# Fitting a minibinder to an NTF2 domain

A protein surface that mixes oily side chains with charged ones poses a double problem: a binder must cover the former without stranding the latter away from water or a polar partner. Here a 70-residue minibinder faced such a surface on an NTF2 domain-containing protein from Microbotryomycetes. All structures, and the effect of every edit, were predicted by computer rather than measured.

Target sequence: MWFATRFDMAATLSSVEQLVVNATKQAEIFVEAFYAAQDSSIAERAAKVQPLYSPAARITWNGNPIPYNDLPAFLERMPKSLHEVQAFDCHPISGSATGAPPSLVLSVSGQVTHGDNGPPSTGTIHARDFDFLPRVFSQSLILVHDPTAPPIGAPENGAPGSGSQYRISADSFRFC

Starting binder: RYLEFGDFRFRFTQTYRLEDGSRVLVYDYEPRRDGPDSLRAAFARAYVVFDPDGTVYFYISLGDYLLELR

Predicted structure:
Amino acid sequence: MWFATRFDMAATLSSVEQLVVNATKQAEIFVEAFYAAQDSSIAERAAKVQPLYSPAARITWNGNPIPYNDLPAFLERMPKSLHEVQAFDCHPISGSATGAPPSLVLSVSGQVTHGDNGPPSTGTIHARDFDFLPRVFSQSLILVHDPTAPPIGAPENGAPGSGSQYRISADSFRFC
Amino acid sequence: RYLEFGDFRFRFTQTYRLEDGSRVLVYDYEPRRDGPDSLRAAFARAYVVFDPDGTVYFYISLGDYLLELR
Repeated sequence: MWFATRFDMAATLSSVEQLVVNATKQAEIFVEAFYAAQDSSIAERAAKVQPLYSPAARITWNGNPIPYNDLPAFLERMPKSLHEVQAFDCHPISGSATGAPPSLVLSVSGQVTHGDNGPPSTGTIHARDFDFLPRVFSQSLILVHDPTAPPIGAPENGAPGSGSQYRISADSFRFC
Repeated sequence: RYLEFGDFRFRFTQTYRLEDGSRVLVYDYEPRRDGPDSLRAAFARAYVVFDPDGTVYFYISLGDYLLELR
């Protein structure tokens, strides 16, 4: 009994390492798809972004709480965005069931520009242009695996099951 | 560092230096515990602009509207 327990734990550690590697790959796929959805046309953005969140997700934007059901209306008011991700860190969170993909904490940083024409590129910058200047951002996400969720971000020529089934359970965005 | 206008509070976040030598200090709306609960205010910003001759300008952006103060 005691030796069988030790042997099972060694096998479990190998399985946990495999789950973490797979989860990290799915997080990278998720992050790419997430910012592509955020940067989509204003007409499509809300429909593409909201399903990436769990309905129970806790969402803040510059400290402003956004209820999940208000997320589409909030996004309709945001100008078209262009995110440039410059740093990304992904860490598994303990407490996931053995044998299930772990939950993840992600730290993302980079620059975002808002406005239909992008940042001012030539000429004098006037006060009315200030909202369109590039902003440094930081975004923290908690991702939870949902085995019933449709995979997202699968490459066209990727293997079957190559997308991500992670969804956002917590989101904090800030300009910095 | 904060700027306050009525019930709204803005937190200093970033600076820019423009090509004409002006400096722009950016302040983003920060909700208070007991402040307005409207998501409309989430996009509000304040700008303090120092032009090269030392003149200071103040602006409040509500997204669609930019108000110059004094």

Each candidate was built from the current lead, initially the starting binder, and compared with it. Residues belong to the binder unless assigned to the target.

## Y16→R + L18→K + V26→L + Y47→I

Y16 lay against target L133 and hydrogen-bonded to the target P134 backbone. L18 covered target I125 and F130, V26 grazed target R135, and Y47 engaged target F130 and D131. The prediction was that binding fell sharply, and no reliable pose emerged. Putting two charges beside a hydrophobic patch while removing both tyrosines probably contributed.

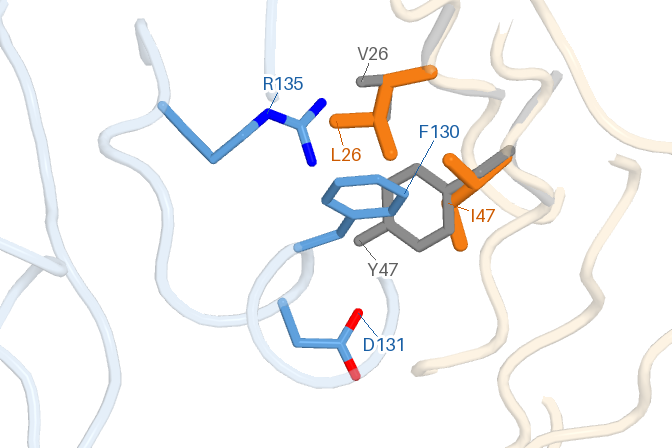
Y47→I and V26→L, overlaid on the earlier pose near target F130, D131 and R135, with old side chains gray, new ones orange and target residues blue. The close-ups each come from a single predicted structure, whose polar contacts are dashed; only those that persist from model to model count as bonds in the text.

## R40→D

R40, in the binder's helix, made a backbone hydrogen bond to target R77. With this edit, the binder was predicted to bind better. D40 packed against that arginine and formed a salt bridge, although L39 lost its hydrogen bond there. Exchanging a like charge for an opposite one likely explained the gain. This candidate became the current lead.

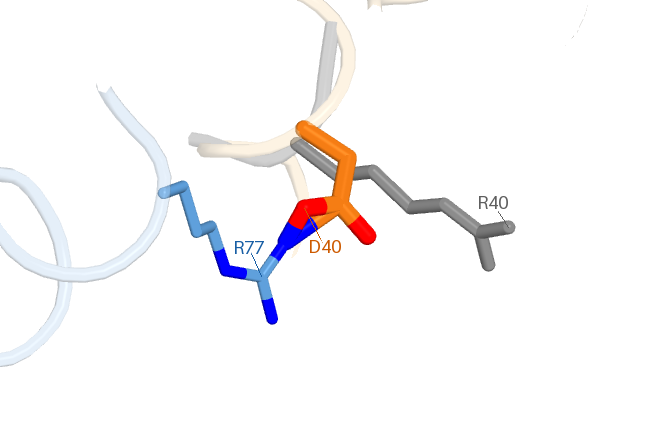
R40→D beside target R77.

## L62→N

Loop residue L62 had no lasting target contact. When the edit was applied, modelled binding stayed about flat. N62 gained a backbone hydrogen bond and D64 a salt bridge, both to target R77, while D40 lost its packing there. These changes may have cancelled out, and the edit was set aside.

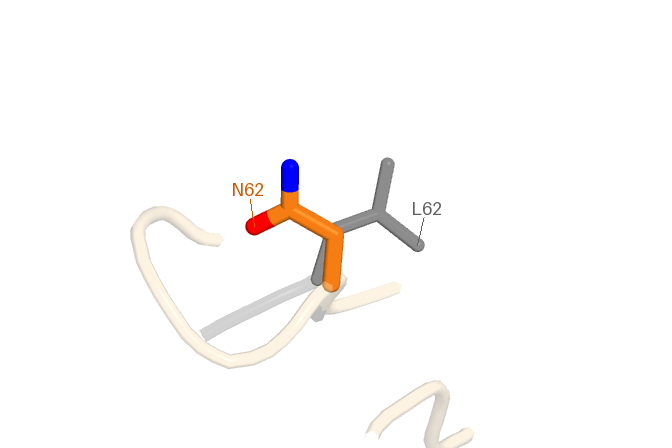
L62→N, with no target residue near enough to draw.

## T13→V + Y29→I + D40→E + L66→V

T13 hydrogen-bonded to target R135, and D40 paired with target R77. Y29 and L66 rested on target N64 and A127, respectively. The computed verdict was a steep drop in binding, with no dependable pose. Glutamate preserved the negative charge, so its extra length or the three new β-branched side chains may have been responsible.

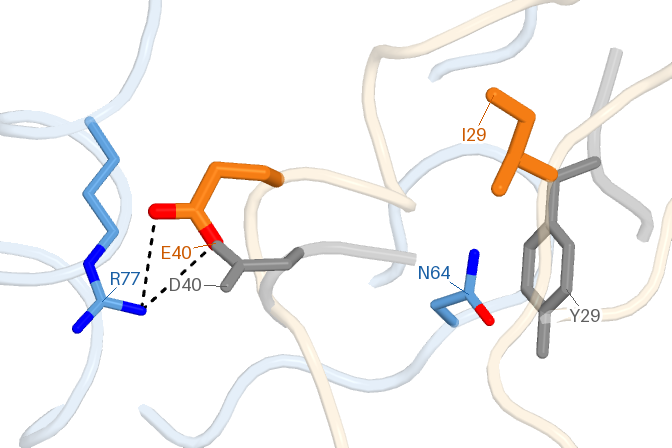
D40→E and Y29→I with target R77 and N64.

## P36→R

P36 sat in a loop without a regular target partner. With arginine there, the binder was expected to bind about equally well. R36 found no partner either, and contacts gained and lost elsewhere apparently balanced. The current lead was retained.

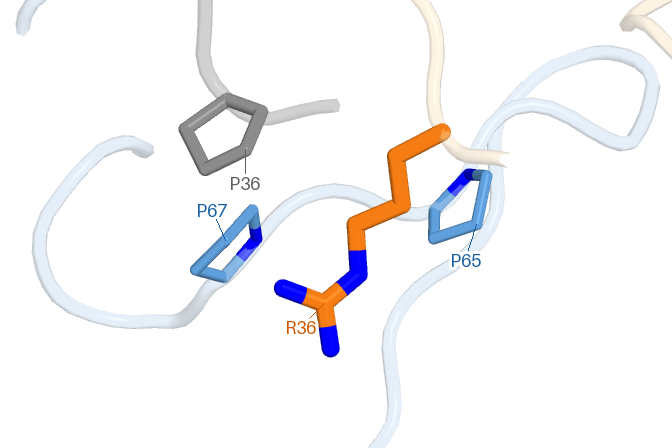
P36→R near target P65 and P67, with the old binder overlaid on the new pose.

## S22→R + V26→I + Y29→F + L62→N

In strand 3, V26 brushed target R135 and Y29 lay on target N64, while S22, like loop residue L62, lacked a steady contact. When these edits were applied, predicted binding went up. R22 hydrogen-bonded to the target I125 backbone, and the larger I26 packed against target R135. F29 kept the tyrosine's contact, N62 grazed target R77, and D64 again formed its salt bridge. Since L62→N alone had been neutral, the strand edits probably mattered. All four were carried forward.

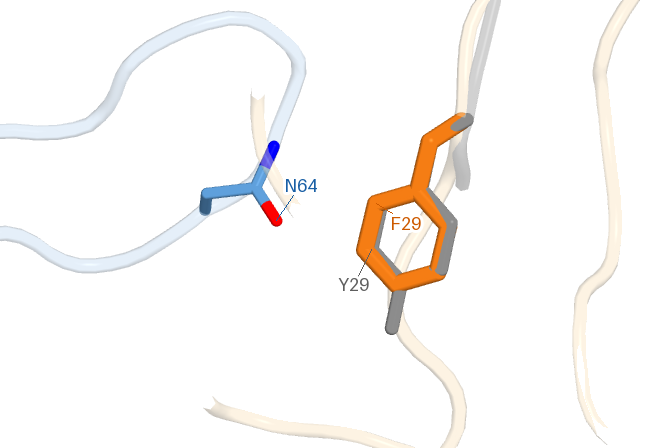
Y29→F against target N64.

## E19→Q + F29→H + L39→I + F43→Y

E19 had no steady partner, and F29 touched target N64. In the helix, L39 met target D70, while F43 nestled among target W61, F74, R77 and M78. The prediction was essentially unchanged binding. H29 hydrogen-bonded to target N64, I39 packed more widely, and Y43 bonded to the backbone of target F74 and M78. The cost of stripping water from polar groups may have offset the new bonds. None of the edits was kept.

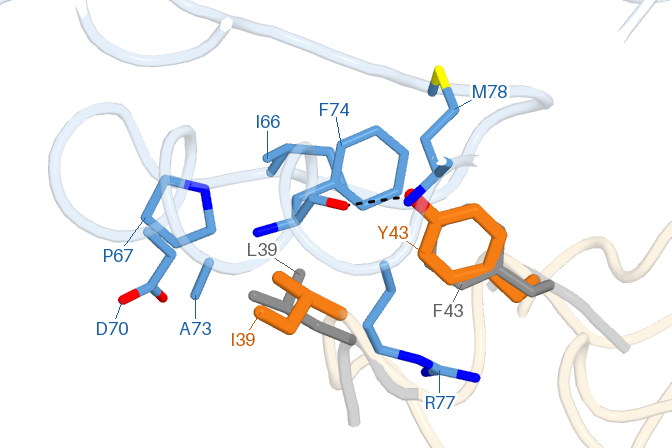
F43→Y and L39→I among target I66, D70, A73, F74, R77 and M78.

## L18→Y + E19→T + F43→D + R45→L

L18 touched target I125, E19 remained free, F43 occupied its pocket, and R45 formed a salt bridge with target D131. So edited, the binder was predicted to bind far worse and could not be placed reliably. Burying aspartate in a largely hydrophobic pocket was a plausible cause, as was losing the salt bridge.

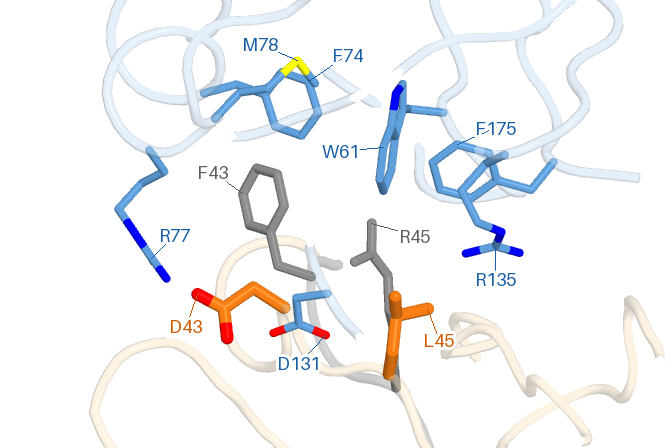
F43→D and R45→L, overlaid on the earlier pose near target W61, F74, M78 and D131.

## Q14→T + R22→A + F43→W + L66→E

Q14 hydrogen-bonded to target R135 and V136, and R22 to target I125. F43 filled its pocket, and L66 covered target A127. With these edits, computed binding went down steeply. T14, A22 and E66 retained little or no contact, while W43 reached target P79 and H114 but left target R77. Either the lost contacts or the bulkier ring could have been responsible.

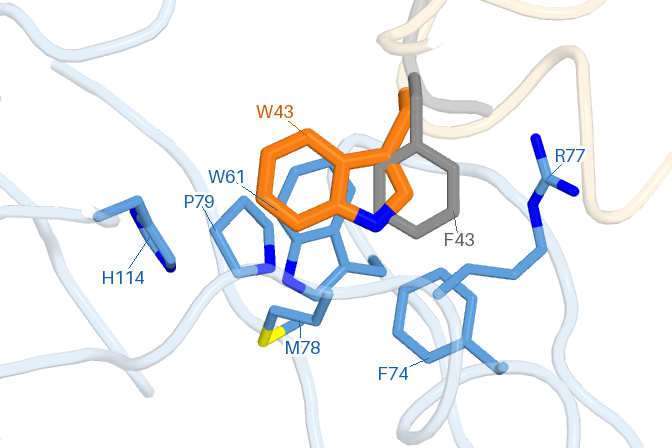
F43→W among target W61, F74, R77, M78, P79 and H114.

## F50→R

F50, in strand 4, made no persistent contact with the target. The forecast for binding was flat. R50 was equally uninvolved, which probably explained the result, and the edit was dropped.

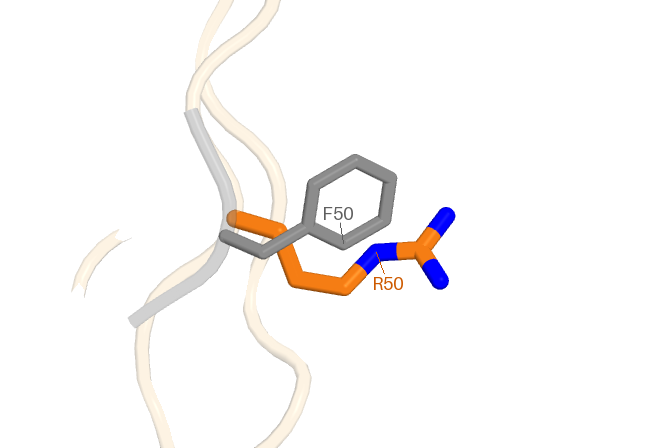
F50→R, with no target residue within drawing range.

## Y47→K

Y47, also in strand 4, packed against target F130 and hydrogen-bonded to target D131 and the backbone of both residues. With lysine substituted, the binder was expected to bind far worse. K47 formed a salt bridge with target D131 and touched target A127 and F130, but in a different pose. This isolated edit suggested that a charge pair could not replace tyrosine's rigid ring and hydroxyl.

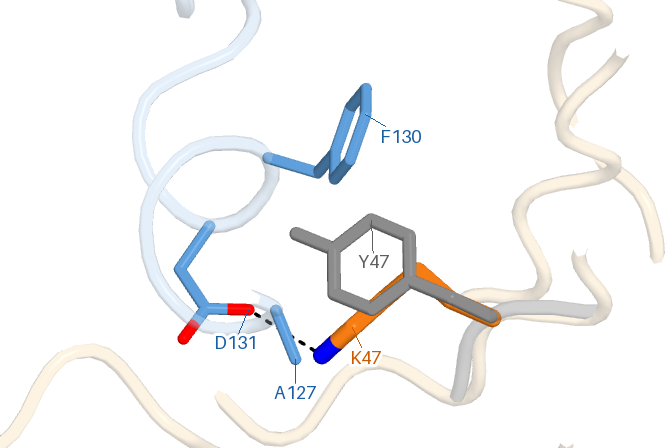
Y47→K near target A127, F130 and D131, with the old binder overlaid on the new pose.

## R22→N + P31→L + D40→V + G63→A

R22 bonded to target I125, P31 lay on target G63 and N64, and D40 paired with target R77. The binder's own G63 skimmed target D131. Once the edits were applied, modelled binding fell greatly, leaving no trustworthy pose. Removing the D40 charge likely hurt, though shortening R22 or reshaping the loops may also have done so.

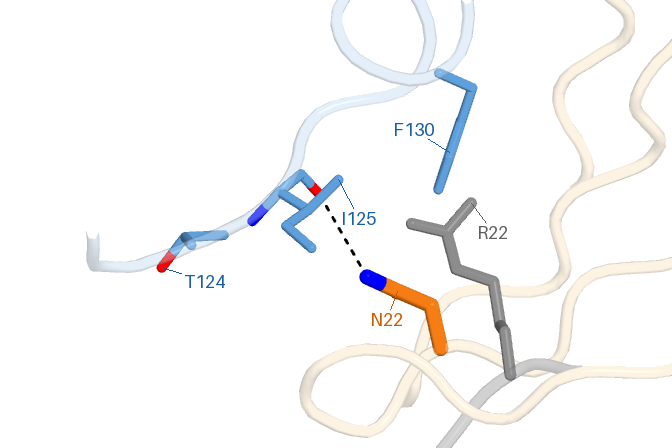
R22→N near target T124, I125 and F130.

## Q14→G + Y16→F + F43→S + G63→N

Q14 and Y16 hydrogen-bonded along target P134 to V136, F43 sat in its pocket, and G63 lightly touched target D131. The prediction was a large loss of binding, again without a settled pose. Serine presumably left the pocket mostly empty, while the strand 2 edits removed hydrogen-bonding groups.

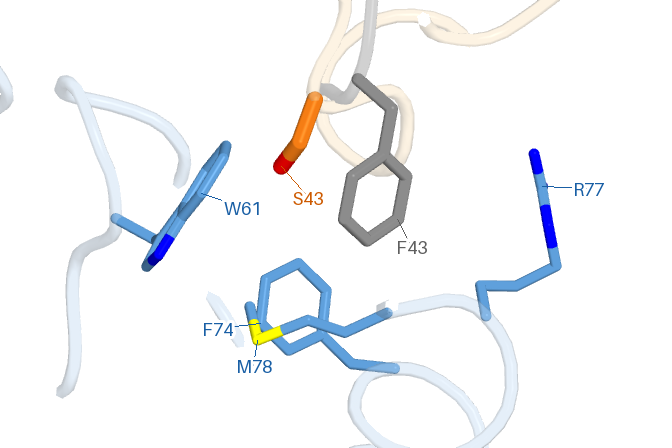
F43→S, overlaid on the earlier pose among target W61, F74, R77 and M78.

## Q14→R + A42→M + Y57→R + L66→F

Q14 engaged target R135 and V136, A42 touched target N64, L66 touched target A127, and Y57 had no stable partner. With these edits, the binder was predicted to bind better. R14 lay on target V136 and hydrogen-bonded to the target C176 backbone. M42 extended to target F74 and F66 to target R128, while R57 stayed free. Broader packing may have outweighed the lost hydrogen bonds to target R135, though no single edit could be credited. This candidate became the current lead.

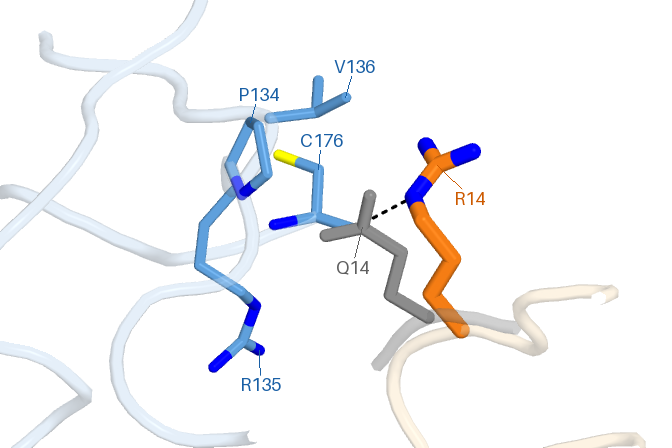
Q14→R beside target P134, R135, V136 and C176.

## D20→Q + F43→L + Y47→F + Y59→V

D20 grazed target T124, F43 held its pocket, Y47 bonded to target F130 and D131, and Y59 covered target A127 and F130. When the edits were applied, computed binding dropped sharply. The pose shifted, with L43 losing target F74 and R77 despite finding other partners, and V59 losing target F130. F47 still packed but made no hydrogen bonds, consistent with a role for the tyrosine hydroxyl. The current lead stood.

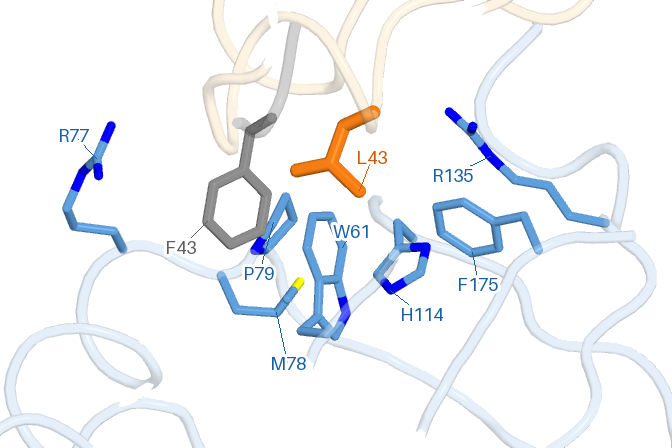
F43→L among target W61, R77, M78, P79, H114, R135 and F175.

## What the target asked of a binder

The best design overall came from Q14→R + A42→M + Y57→R + L66→F, added to R40→D and S22→R + V26→I + Y29→F + L62→N. It had a confidently modelled interface and was predicted to bind far better than the start.

Final binder: RYLEFGDFRFRFTRTYRLEDGRRVLIYDFEPRRDGPDSLDAMFARAYVVFDPDGTVRFYISNGDYFLELR

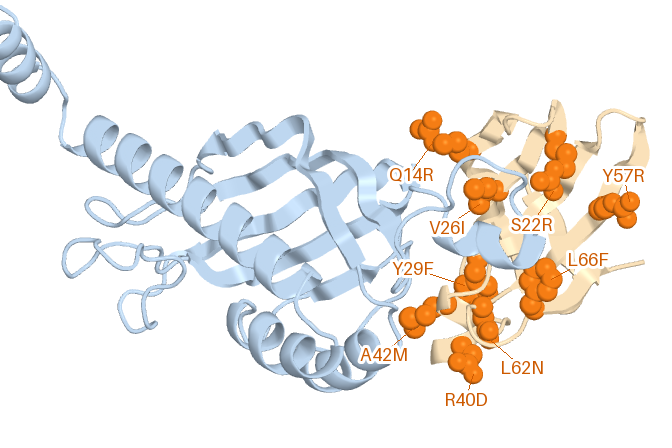
The final complex, with the target pale blue, the binder pale orange and side chains changed from the start as orange spheres.

The clearest predictions, from single edits, favored tyrosine at binder position 47 against target F130 and D131, and aspartate at 40 opposite target R77. Combined edits pointed to phenylalanine at 43 in the pocket of target W61, F74, R77 and M78. Tyrosine appeared tolerable there, whereas aspartate, serine, leucine and tryptophan occurred only in candidates predicted to bind much worse.

Around these anchors, the predictions favored ample hydrophobic side chains at 26, 42 and 66, arginines reaching the target backbone from 14 and 22, and retention of Y16, L18 and Y59 near target F130 and L133, although none was tested alone. They argued against placing charges on the hydrophobic patches, shrinking the aromatic anchors, or assuming that an extra polar contact would strengthen binding.